# Varying a minibinder against NusB

The target is the transcription antitermination protein NusB from Gammaproteobacteria.

Target sequence: MLLQALYQWEMARAPVNEILAEFLVYYQGKIDRDFFKEVFPQVVANVPGLDAMMAPWLDREMSALDPIELSLLRLGLYELEHRIDVPYKVVINEAVELAKVFGATDSHKYINGVLDRASKTLRVLEQRGSGRV

Starting binder: MLYELLRKLAGTVSSYGYRTVKFYAKEAKSAEEFIRIMNDYVEEYEGTSDAYEGLEGLSDDDFTEIYNAARQ

Every structure and effect described here is computed rather than measured.

## 1. Y41G + Y45W

The predicted verdict on Y41G + Y45W is a setback. The binder's Tyr41, in helix 3, rests against target Pro87, a contact glycine cannot keep. Nearby Trp45 lies against target Ile84 and Asp85 but lacks Tyr45's hydrogen bond to the Ile84 backbone. Either change could be responsible, and the starting design remains the current lead.

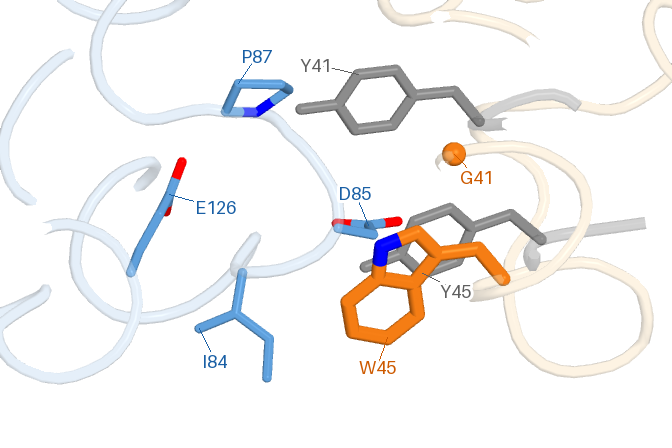
Y41G + Y45W near target Ile84, Asp85 and Pro87, with old side chains gray, new ones orange and target residues blue. The close-ups each come from a single predicted structure, whose polar contacts are dashed; the text follows the consensus of the predictions, so the two can differ.

## 2. Y3L + R36V

With Y3L + R36V applied, predicted binding is essentially maintained. The binder's Tyr3, in helix 1, only grazes target Asp32, and neither Leu3 nor either residue at position 36 makes a lasting contact. These peripheral changes are not kept.

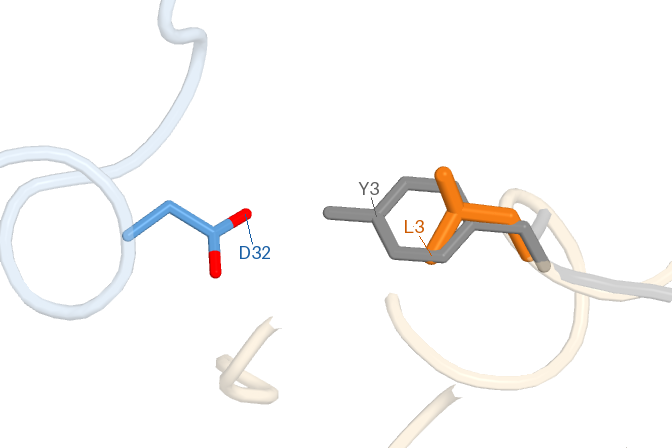
Y3L beside target Asp32.

## 3. R19V + I37D

When R19V + I37D is introduced, the modelled complex is weaker. The binder's Arg19, in helix 2, forms a salt bridge with target Glu79 and lies against Glu94. Valine touches target Val90 and Glu94 but offers this acidic patch no positive charge. That is the likely cost, although Asp37, which makes no steady target contact, could disturb helix 3.

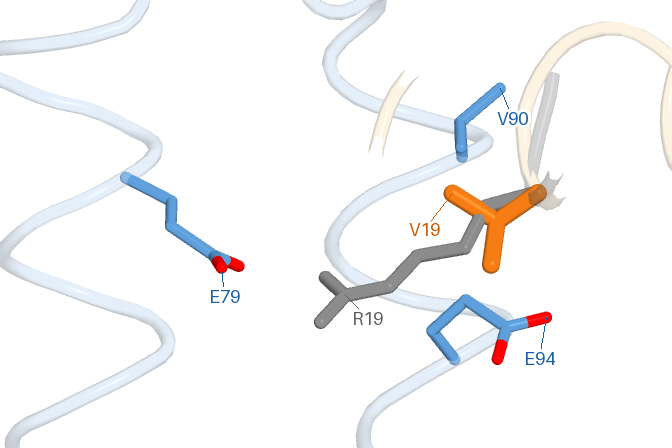
R19V among target Glu79, Val90 and Glu94.

## 4. R19W + Y45R + D50P + E53M

In a word, the prediction for R19W + Y45R + D50P + E53M is worse, and by a wide margin. No reliable bound arrangement emerges. The changes remove the binder's Arg19 charge and Tyr45 ring, along with two loop residues that touch target Phe35 and Ile31. Their individual effects cannot be separated.

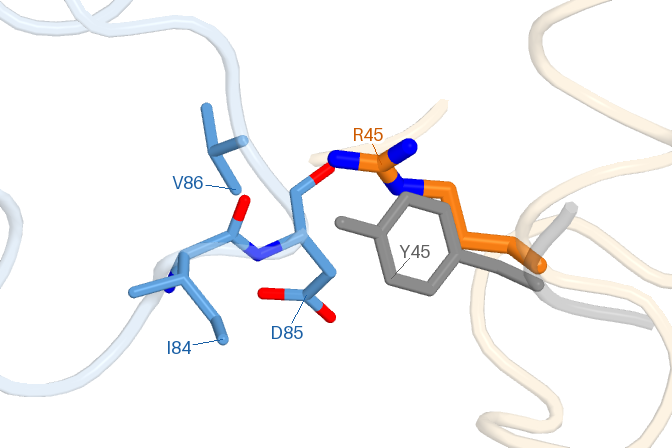
Y45R near target Ile84, Asp85 and Val86, with the variant laid onto the earlier design's pose.

## 5. S15E + F23Y + A69K

S15E + F23Y + A69K amounts to a predicted improvement. In binder helix 2, Tyr23 keeps phenylalanine's contacts with target Lys89, Val90 and Asn93 while adding a hydroxyl, plausibly suiting this partly polar surface. Glu15 trades a backbone hydrogen bond to target Asp32 for contact with Phe35, despite approaching the like charges of Asp32 and Glu94. Lys69 stays off the target. The contacts do not settle which change helps, and all three enter the current lead.

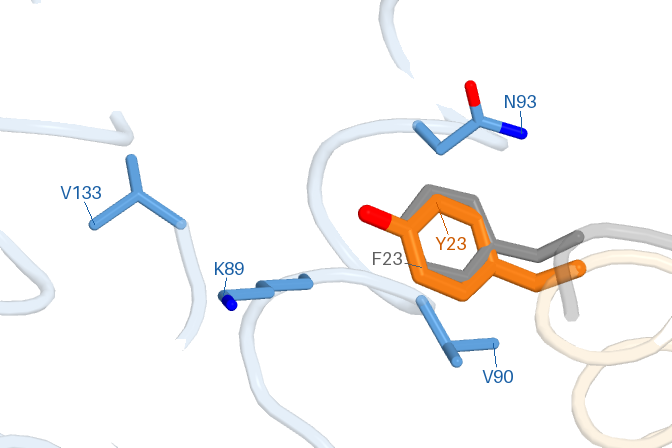
F23Y beside target Lys89, Val90 and Asn93.

## 6. Y23H + Y45K

With Y23H + Y45K applied, expected binding is sharply reduced. The binder's smaller His23 still meets target Val90 and Asn93 but loses Lys89. Lys45 touches target Asp85 without forming a salt bridge, and the hydrogen bond to Ile84 disappears. Binder Arg19 also loses a salt bridge to target Glu94. Broad aromatic faces may matter at either changed position.

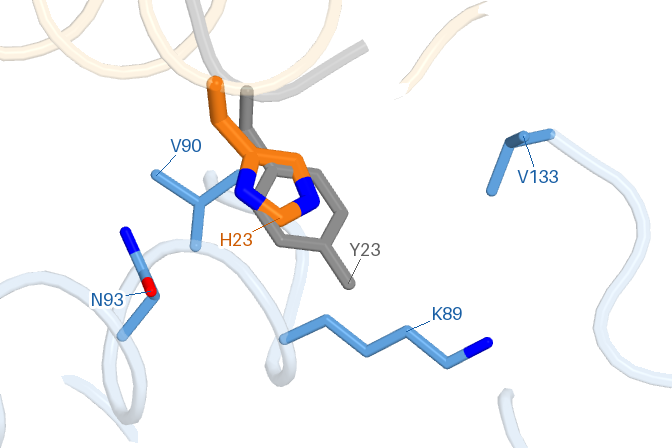
Y23H beside target Lys89, Val90 and Asn93.

## 7. L6I + T20I

Introducing L6I + T20I makes the modelled complex tighter. The binder's Thr20, in helix 2, touches only target Pro87, whereas Ile20 reaches Val86, Pro87 and Val90. Isoleucine keeps threonine's branched shape while replacing its hydroxyl with hydrocarbon, a good match for this nonpolar patch. Position 6 makes no steady contact, so T20I is the likelier contributor. Both changes join the current lead.

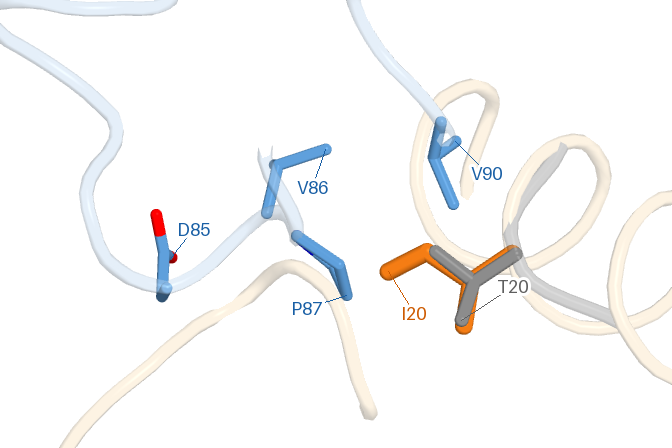
T20I against target Val86, Pro87 and Val90.

## 8. K8E + Y45W

If I had to sum up the prediction for K8E + Y45W, it would be worse. Binder position 8 stays off the target. Trp45 again touches target Ile84 and Asp85, while binder Tyr52 loses its hydrogen bond to the Asp85 backbone, as in variant 1. Binder Tyr41 bonds to that backbone instead. The repetition suggests that the bulky indole unsettles its neighbours.

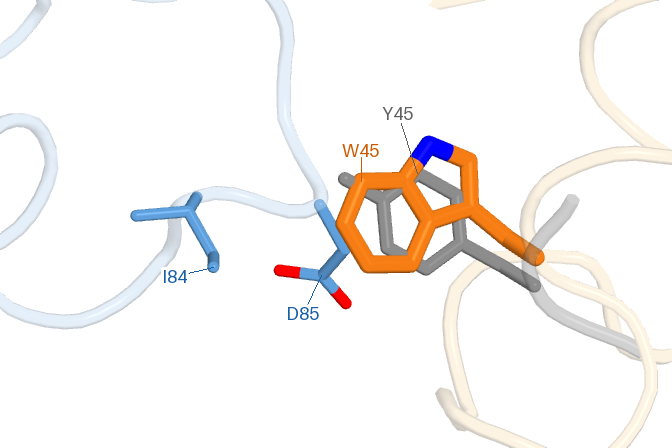
Y45W beside target Ile84 and Asp85.

## 9. M1S + Y3M + D40S + Y45F

The computed result for M1S + Y3M + D40S + Y45F is an improvement. In binder helix 3, Ser40 gains a hydrogen bond to target Arg132, where Asp40 had no stable contact. Phe45 stays against target Asp85 but cannot hydrogen-bond to Ile84, so that bond appears dispensable. Binder positions 1 and 3 make no lasting contact. No single change can take the credit, and all four pass into the current lead.

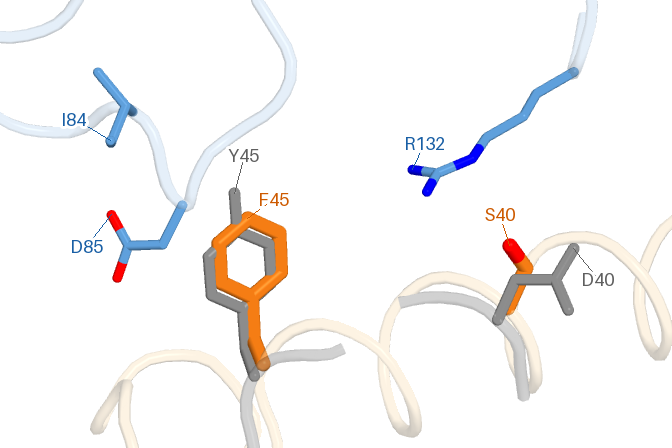
D40S + Y45F with target Ile84, Asp85 and Arg132.

## 10. Y24H + Y52G

Under Y24H + Y52G, predicted binding is reduced. The binder's Tyr24, in helix 2, covers target Pro87, Val90 and Val133, while the smaller, more polar histidine only brushes the first two. Gly52 gives up the loop tyrosine's packing and backbone hydrogen bond at target Asp85. Other binder residues bond to that backbone, apparently without compensating, and contacts with target Arg132 are lost too.

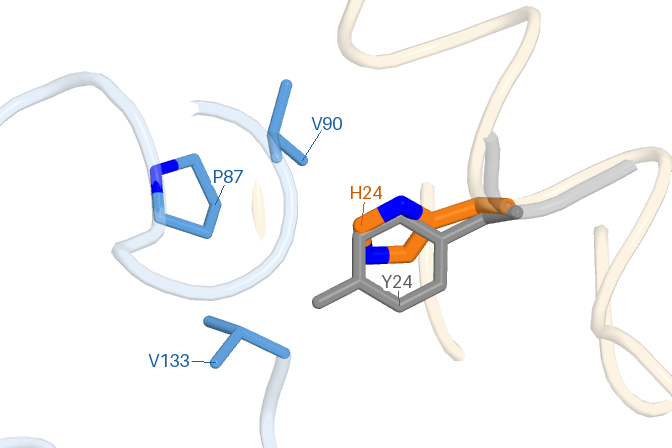
Y24H near target Pro87, Val90 and Val133.

## 11. R19W + Y24F + I37R + F45L

When R19W + Y24F + I37R + F45L is introduced, the modelled complex is much weaker. The binder's Trp19 touches target Glu79 and Glu94 but forfeits both salt bridges. Phe24 keeps only a faint contact with target Pro87, and Arg37 scarcely reaches Val133, which Ile37 had packed against. Leu45 still meets target Asp85, but binder Tyr52 loses its hydrogen bond there. Several losses probably add up.

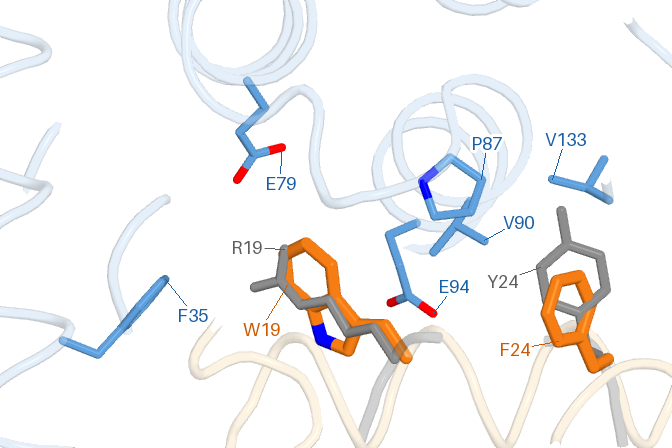
R19W + Y24F with target Glu79, Pro87, Val90, Glu94 and Val133.

## 12. R7N + I20L + K22E + Y52F

The one-word prediction for R7N + I20L + K22E + Y52F is worse, markedly so. There is no dependable complex to inspect. In the binder, Glu22 would bring negative charge toward target Glu94 and Glu97, Leu20 reshapes a well-packed side chain, and Phe52 lacks the hydroxyl that presumably bonds to target Asp85. Any of these could hurt, while Arg7 had no steady contact to lose.

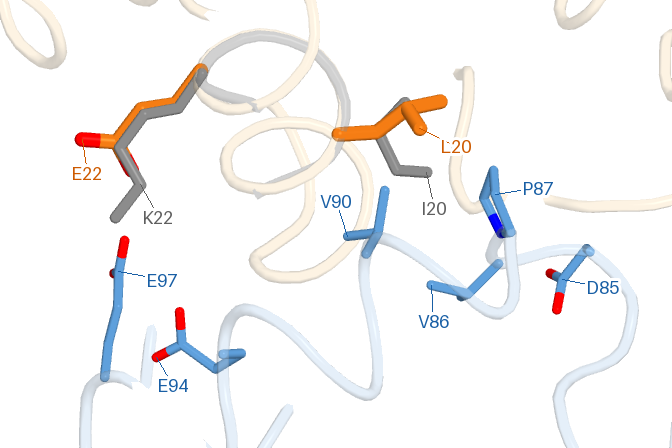
I20L + K22E near target Val86, Pro87, Val90, Glu94 and Glu97, with the variant laid onto the earlier design's pose.

## 13. R19N + F45N + A51E

R19N + F45N + A51E comes out as a large predicted setback. Again the binder's placement is too uncertain to read contacts. Asparagine supplies neither the reach and charge of binder Arg19 nor the ring of Phe45. Glu51 puts an acid in the binder loop beside target Arg83 and Asp85, with unclear consequences.

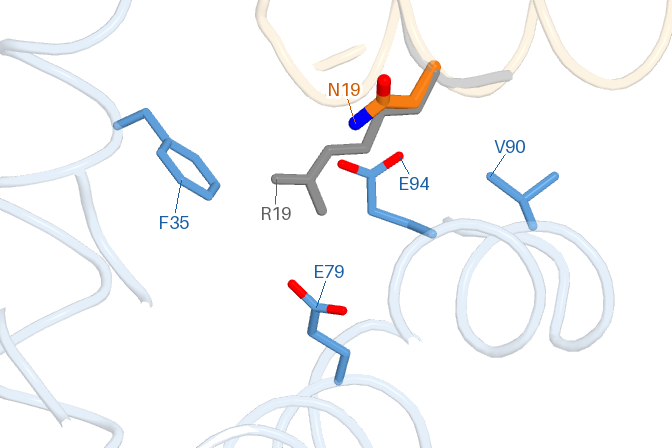
R19N near target Glu79, Val90 and Glu94, with the variant laid onto the earlier design's pose.

## 14. R7L + S30T + E46K

With R7L + S30T + E46K in place, binding is predicted to stay about the same. The binder's Leu7, in helix 1, gains a nonpolar contact with target Ile31, while loop positions 30 and 46 remain off the target. An extra contact need not bring a benefit, and the current lead is unchanged.

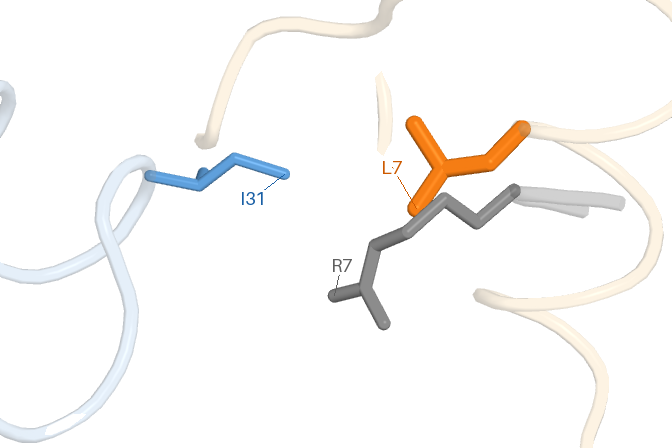
R7L beside target Ile31.

## 15. K22R + G57N + L58I

Once K22R + G57N + L58I is introduced, the predicted complex is tighter. The binder's Lys22 only skims target Glu94 and Glu97 in the current lead, whereas Arg22 forms a salt bridge with Glu94. Arginine's longer reach and broad charged tip probably help. Binder positions 57 and 58 make no steady contact but could affect their loop. All three changes are carried forward.

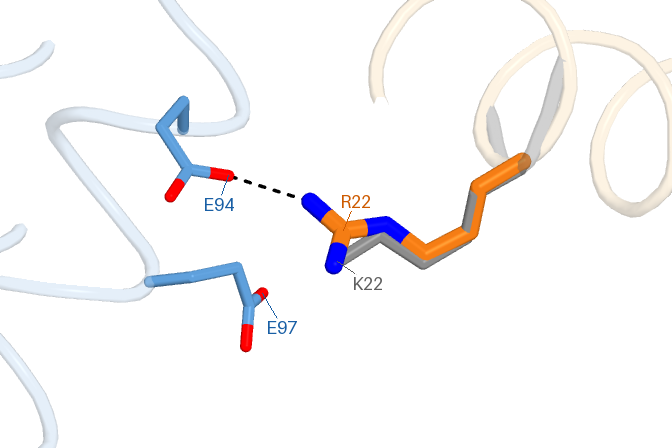
K22R near target Glu94 and Glu97.

## 16. M3R + Y23F + S40N

In a word, M3R + Y23F + S40N is predicted to be worse. The binder's Phe23 touches the same target residues as Tyr23, and position 3 remains out of contact. Asn40 loses serine's light touch on target Arg132, and binder Tyr41 and Glu44 also let go of that arginine. Binder Tyr41 replaces Tyr52 in bonding to the target's Asp85 backbone. The result agrees with variant 5 in hinting at tyrosine for position 23, but neither variant isolates that change.

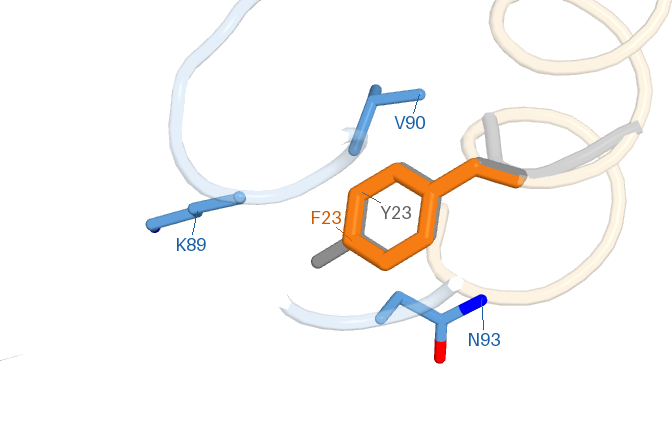
Y23F beside target Lys89, Val90 and Asn93.

## The resulting design and what NusB wants

The best design is variant 15, which also carries the changes from variants 5, 7 and 9. Its interface is modelled with confidence, and it is predicted to bind far better than the starting design.

Final binder: SLMELIRKLAGTVSEYGYRIVRYYAKEAKSAEEFIRIMNSYVEEFEGTSDAYEGLENISDDDFTEIYNKARQ

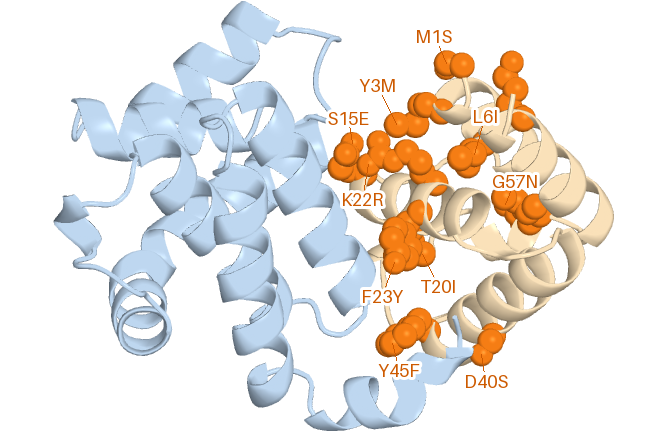
The whole final complex, with the target pale blue, the binder pale orange and side chains that differ from the start as orange spheres.

The predictions favor a binder whose helix 2 combines positive charge with nonpolar packing. Arg19 pairs with target Glu79 and Glu94, and Arg22 with Glu94. Ile20 covers target Val86, Pro87 and Val90, flanked by Tyr23 against Lys89, Val90 and Asn93 and Tyr24 against Pro87 and Val133. Binder Tyr16, never varied, contacts target Phe35, Arg83 and Val86 and hydrogen-bonds to Glu79.

Beyond that helix, the favored design sets Phe45 against target Asp85, with Ser49 and Tyr52 supplying hydrogen bonds to its neighbourhood's central residue, Asp85 itself. Binder Ile37, Tyr41 and Glu44 engage target Arg132, the last through a salt bridge.

The predictions argue against removing the charge at binder position 19, placing an acid at 22, shrinking the rings at 23 or 24, or giving up Tyr52. At 45 they favor a six-membered aromatic ring over tryptophan, leucine or polar and charged chains. Because every variant combines changes, each of these preferences remains an inference.